# A nanobody against a CRM domain-containing protein

Our starting design is a 117-residue nanobody, set against the strands and a helix of a CRM domain-containing protein from Actinomycetota.

Target: MAKGKAFKLIPQPLPTRMRSSLYREIVTEFIQSGMQSALVADTERKPATLVQGLRKVLKAQGHTDIKVVQRHSDVYLVKE

Starting nanobody: QVQLAESGGGLVQPGGSLRLSCSASGGRVIFFKRGWYRQAPGKQRELVASIEMSPDPDTNYADSVKGRFTISRDNVEKRVYLEMNNLKPEDTAVYYCNAKGVKGDYWGQGTQVTVSS

This is the structural model for those sequences.
Amino acid sequence: MAKGKAFKLIPQPLPTRMRSSLYREIVTEFIQSGMQSALVADTERKPATLVQGLRKVLKAQGHTDIKVVQRHSDVYLVKE
Amino acid sequence: QVQLAESGGGLVQPGGSLRLSCSASGGRVIFFKRGWYRQAPGKQRELVASIEMSPDPDTNYADSVKGRFTISRDNVEKRVYLEMNNLKPEDTAVYYCNAKGVKGDYWGQGTQVTVSS
């Protein structure tokens, strides 16, 4: 085995997948993409819920150059 | 993983019209561009039309289809259309929908469009 670890047991509980964790992933992926605009397509959540969650993460992380824009049922991340 | 599905292909006479539809299913996806490509036998796949995933989207068309084809989205998430009017024999090809995601490209299985007398 080239790597020395077969298992890593972490003495803290596994993180529960939370809405804020999902929104942080979306924001991170958008930022890393370098794109000016992208559609967040998620059939599991209402558009208003997506908007609120994404705005909360953007505010918490200080991303004032990124806006969440809703058009009908479509939710966009837009870099200004 | 995201799956794309085309529908609406078929056989039409020259001068006819078809509307292709592309649905996307499976999970959460972040797209920045959607499009239609086509491939005729023995030729390379070529862009037909694209649309940006933005509130005021720009569209782009191959010169050979400008004024005849229109790419659009409806208000239903994950759907993209290609309205094809005044079809010509040289439009005969397999048409593929495409989604450019932040993690890579997604492709449909293709739908045959045949324009023949």

The structures and binding effects here all come from computation, and none has been measured. Numbering runs sequentially along each chain, without an antibody scheme.

The binder's CDR1 lies alongside a target strand, making backbone hydrogen bonds with its Leu39 and Ala41, while resting side chains on helical Leu22, Ile26 and Glu29. CDR2 covers the target's sheet, framework residues meet the turn from His72 to Asp74, and CDR3 reaches the helix at Glu29 and Ser33. Each trial makes one edit to the running best, initially this design.

## The sheet and its edges

We begin with P55A. The binder's Pro55, in CDR2, rests on the target's Val69, Arg71, Tyr76 and Val78. With alanine, the design is predicted to bind far worse. No reliable pose emerges, but a methyl group probably cannot replace the ring's packing or its restraint on the loop.

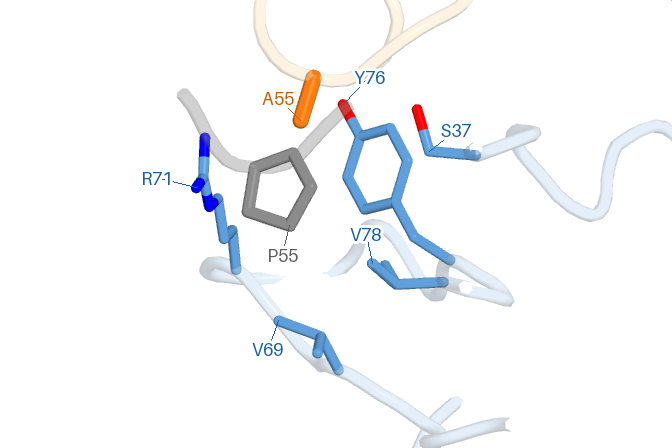
P55A near the target's Val69, Arg71, Tyr76 and Val78, with the old side chain gray, the new one orange and target residues blue. Only one of the repeated predictions is pictured each time, with dashes for its possible hydrogen bonds; only those that persist from model to model count as bonds in the text.

P55L offers that same patch a larger hydrophobic side chain in place of proline. This is computed to be unfavorable, though less so than alanine. The pose is again uncertain. Leucine may supply some of the packing without proline's shape or stiffness.

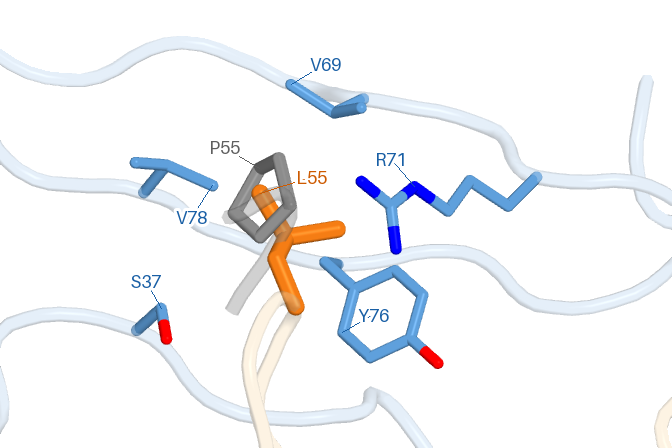
P55L beside the target's Val69, Arg71, Tyr76 and Val78.

F32L takes us to CDR1, where the binder's Phe32 leans on the target's Met35. The variant is predicted to bind worse, and it cannot be placed with confidence. Aromatic rings pair well with methionine, so leucine may be a poorer partner.

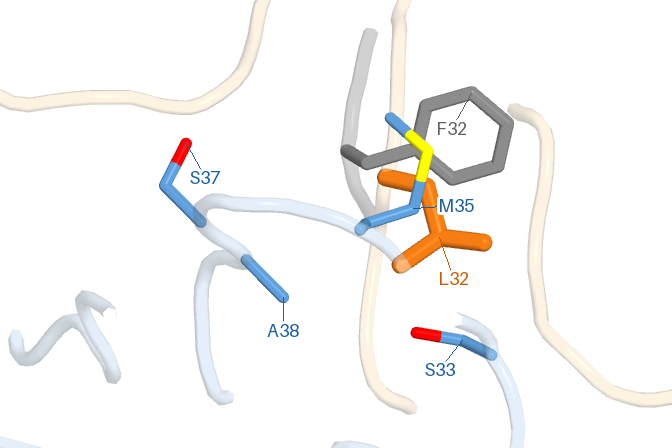
F32L with the target's Ser33, Met35, Ser37 and Ala38.

Next door, F31T replaces a binder phenylalanine that holds the target's Leu39 through a backbone-to-backbone hydrogen bond. The design is predicted to bind far better, and becomes the running best. Threonine makes the same bond, so the contacts do not explain the gain. Perhaps shedding a bulky ring lets the loop settle against the strand.

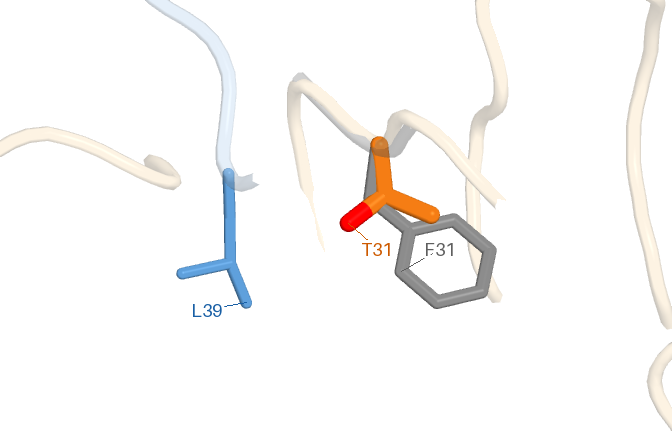
F31T next to the target's Leu39.

## CDR2 and the strand pairing

S54G removes the side chain of the binder's Ser54, which only grazes the target's Ser37 and Tyr76. The edit is computed to be strongly unfavorable, leaving no dependable pose. Glycine may loosen the loop just before Pro55.

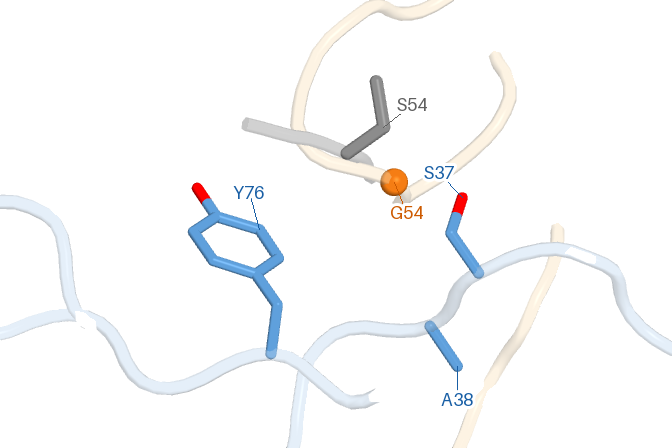
S54G near the target's Ser37, Ala38 and Tyr76.

P55E puts a negative charge where the binder's proline meets the target's Val69, Arg71, Tyr76 and Val78. This design is predicted to bind far worse, and its placement is unresolved. Although arginine is nearby, a flexible carboxylate probably suits this largely nonpolar patch poorly.

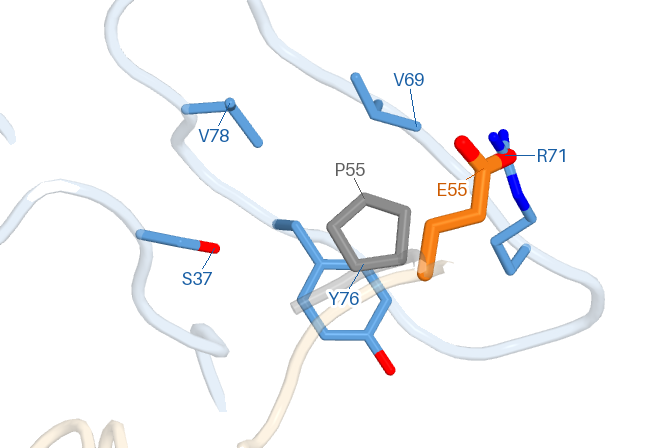
P55E laid onto the earlier design's pose, with the target's Val69, Arg71, Tyr76 and Val78.

S54P swaps the serine skimming the target's Ser37 and Tyr76 for a second consecutive proline. The change is computed to be very unfavorable. There is no trustworthy pose to inspect, but proline removes a backbone NH and a hydroxyl, and may force a different turn.

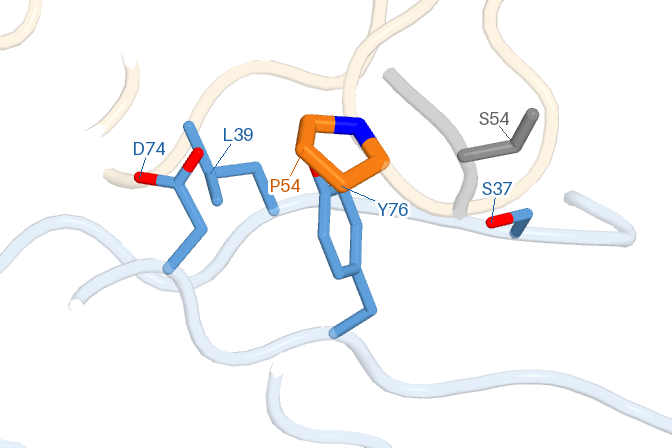
S54P laid onto the earlier design's pose, with the target's Ser37, Leu39, Asp74 and Tyr76.

T31L revisits the binder residue whose backbone pairs with the target's Leu39. It is predicted to bind about the same, so threonine stays. Leucine preserves the hydrogen bond. This suggests that the earlier gain owes more to losing phenylalanine than to acquiring a hydroxyl.

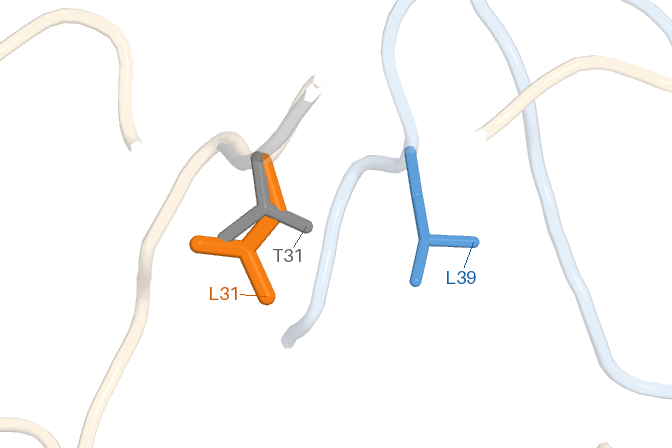
T31L alongside the target's Leu39.

G27F adds a ring to CDR1, where the binder's Gly27 brushes the target's Ala41 and Thr43. The result is predicted to bind much worse. Phenylalanine merely skims Ala41, adding no real packing, and the loop may need backbone angles that glycine adopts more easily.

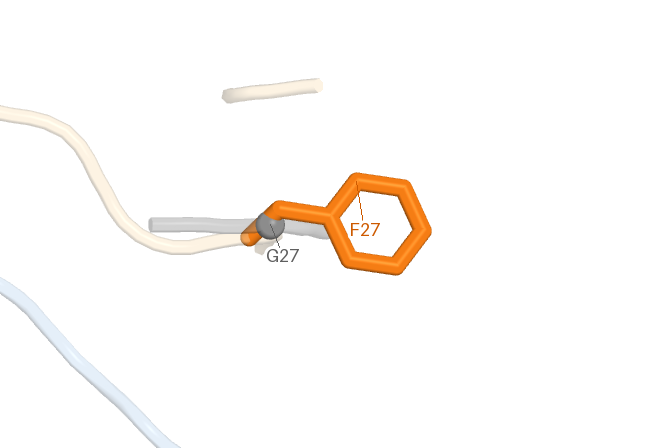
G27F, with no target residue close enough to be drawn.

S54T adds a methyl group to the binder serine lying lightly against the target's Ser37 and Tyr76. This is computed to be unfavorable. Threonine packs against Ser37, but the binder's Arg28 loses contact with the target's Asp42. Keeping the hydroxyl may limit the damage, while the branch may nudge the binder out of position.

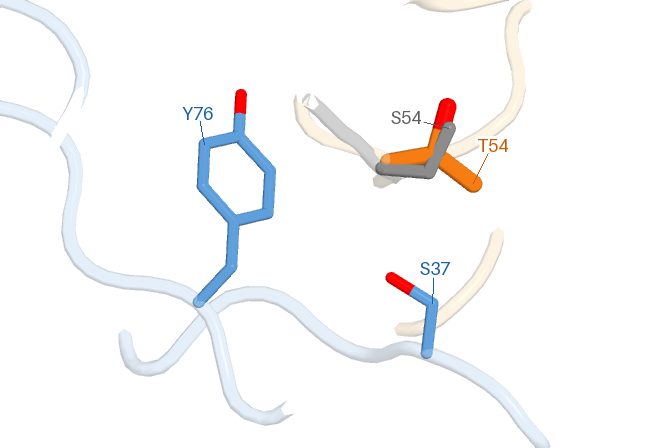
S54T beside the target's Ser37 and Tyr76.

V29T exchanges a methyl for a hydroxyl on the binder's Val29, whose backbone bonds to the target's Ala41. The design is predicted to bind better, and we carry it forward as the running best. The bond remains, and the binder's Arg28 stops packing on the target's Asp42, which hardly explains a gain. A small, polar side chain may simply suit this strand edge.

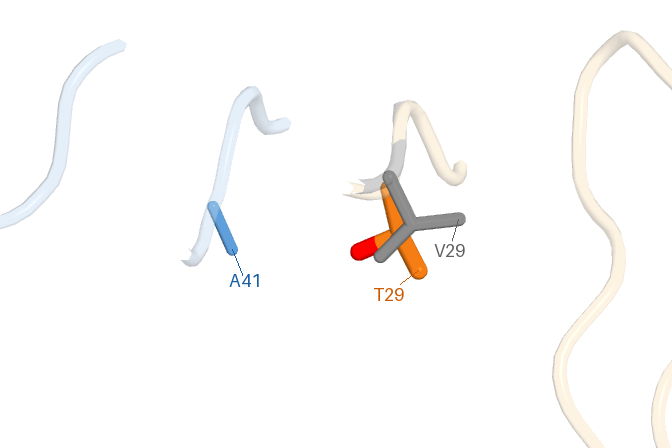
V29T next to the target's Ala41.

## The helix and the neighboring loops

V102Y enlarges the binder's Val102, in CDR3, which sits against the target's Glu29 and Ser33. It is computed to be strongly unfavorable. Tyrosine touches Glu29 and both packs on and hydrogen-bonds to Gln32, while the binder's Met53 gains contact with the target's Ala38. However, the binder's Lys103 loses its salt bridge to Glu29, and Gly27 its hydrogen bond to the target's Asp42. The ring seems to displace more than it contributes.

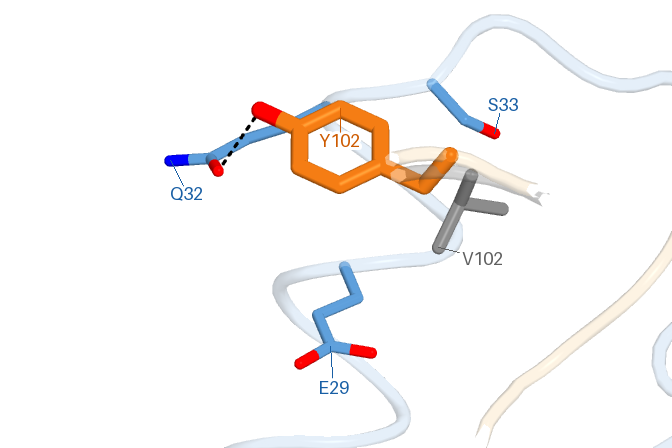
V102Y with the target's Glu29, Gln32 and Ser33.

R28I alters a busy CDR1 position. In the running best, the binder's Arg28 packs on the target's Leu22, Ile26 and Thr43, forms salt bridges with Glu25 and Glu29, and pairs backbones with Asp42. With isoleucine, the design is predicted to bind far worse. Only the Leu22 and Ile26 contacts survive, and the binder's Lys103 stops packing on Glu29. A short hydrocarbon apparently serves the nonpolar part of this site but offers the acids nothing.

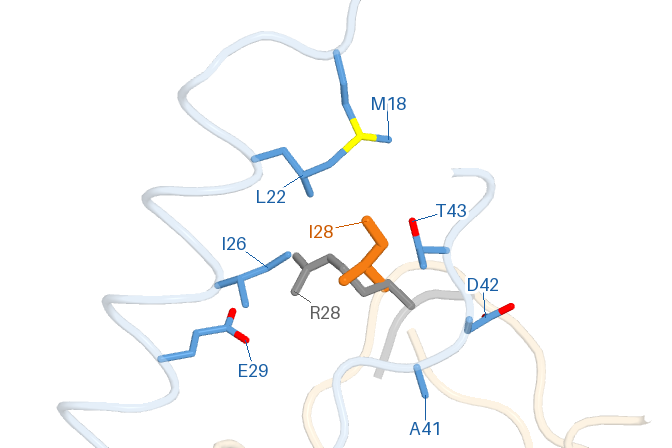
R28I among the target's Leu22, Ile26, Glu29, Asp42 and Thr43.

T29F places a ring on the binder residue whose backbone pairs with the target's Ala41. This is computed to be markedly unfavorable. Phenylalanine keeps the bond and packs on Ala41, and the binder's Met53 gains contact with the target's Ala38. But the binder's Ile30 shifts from the target's Ile26 to its Phe30, while the Gly27 bond to Asp42 and the Lys103 packing on Glu29 disappear. The bulk likely pushes CDR1 out of its seat.

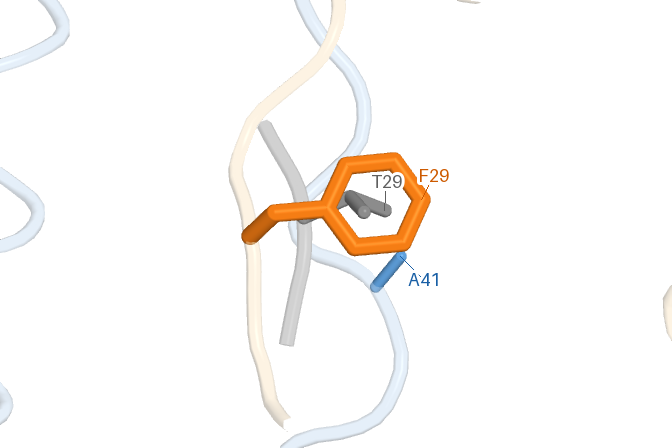
T29F against the target's Ala41.

S54N tries an amide in place of the binder serine just touching the target's Ser37 and Tyr76. The variant is predicted to bind far worse, and no convincing pose forms. Polarity alone seems insufficient, and the turn may depend on serine's particular size and hydroxyl.

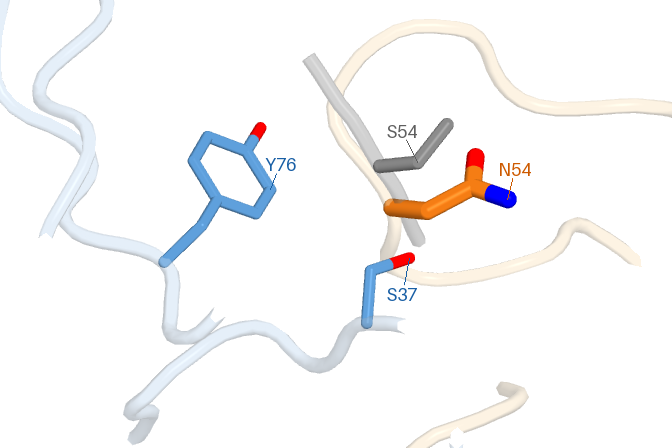
S54N near the target's Ser37 and Tyr76.

R28Y replaces the binder arginine that spans the target's Leu22, Ile26 and Thr43 and forms salt bridges with Glu25 and Glu29. The design is predicted to bind better, making it the running best. Tyrosine retains that packing and the backbone bond to Asp42, and hydrogen-bonds to both glutamates. Elsewhere, the binder's Arg73 gains contact with the target's Leu39, while Gly27 loses its bond to Asp42. A rigid ring with a polar tip seems to satisfy both parts of the site without a charge.

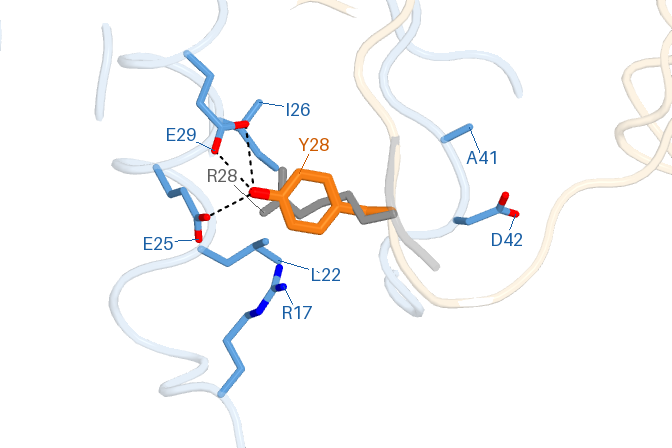
R28Y among the target's Leu22, Glu25, Ile26, Glu29 and Asp42.

## The whole interface

The best design overall carries R28Y+V29T+F31T, all in CDR1. It is predicted to bind far better than the start, with a confidently modelled interface.

Final nanobody: QVQLAESGGGLVQPGGSLRLSCSASGGYTITFKRGWYRQAPGKQRELVASIEMSPDPDTNYADSVKGRFTISRDNVEKRVYLEMNNLKPEDTAVYYCNAKGVKGDYWGQGTQVTVSS

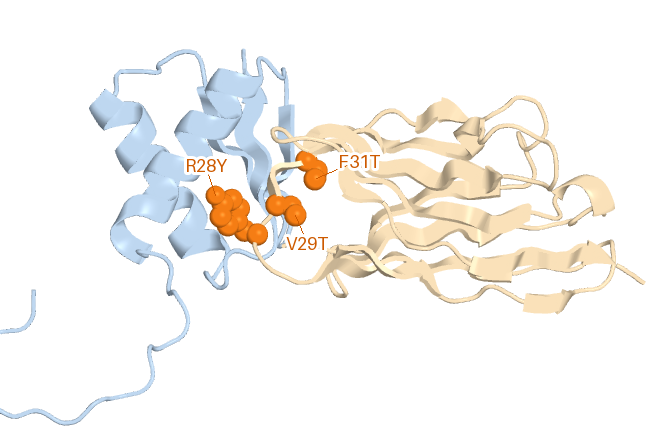
The final complex, with the target pale blue, the binder pale orange and the side chains changed by R28Y+V29T+F31T as orange spheres.

So what does this target want? The predictions favor a CDR1 that pairs its backbone with the target's Leu39, Ala41 and Asp42. Along that stretch, they favor threonine at binder position 29 and threonine or leucine at 31, and disfavor phenylalanine at either. Position 28 does best with a long side chain that covers the target's Leu22 and Ile26 and brings a hydrogen-bond donor to Glu25 and Glu29, as tyrosine does.

The predictions also favor keeping the binder's Gly27, Phe32 against the target's Met35, and Ser54 and Pro55 over the sheet. Compact Val102 leaves room for the Lys103 salt bridge to the target's Glu29. The binder's Ile30, Met53 and framework residues Arg73, Asn75 and Lys78 also make contacts, though no trial varies them. Above all, the predictions advise against reshaping the CDR2 turn, leaving the glutamates without partners, or adding bulk that gains a local contact while disturbing its neighbors.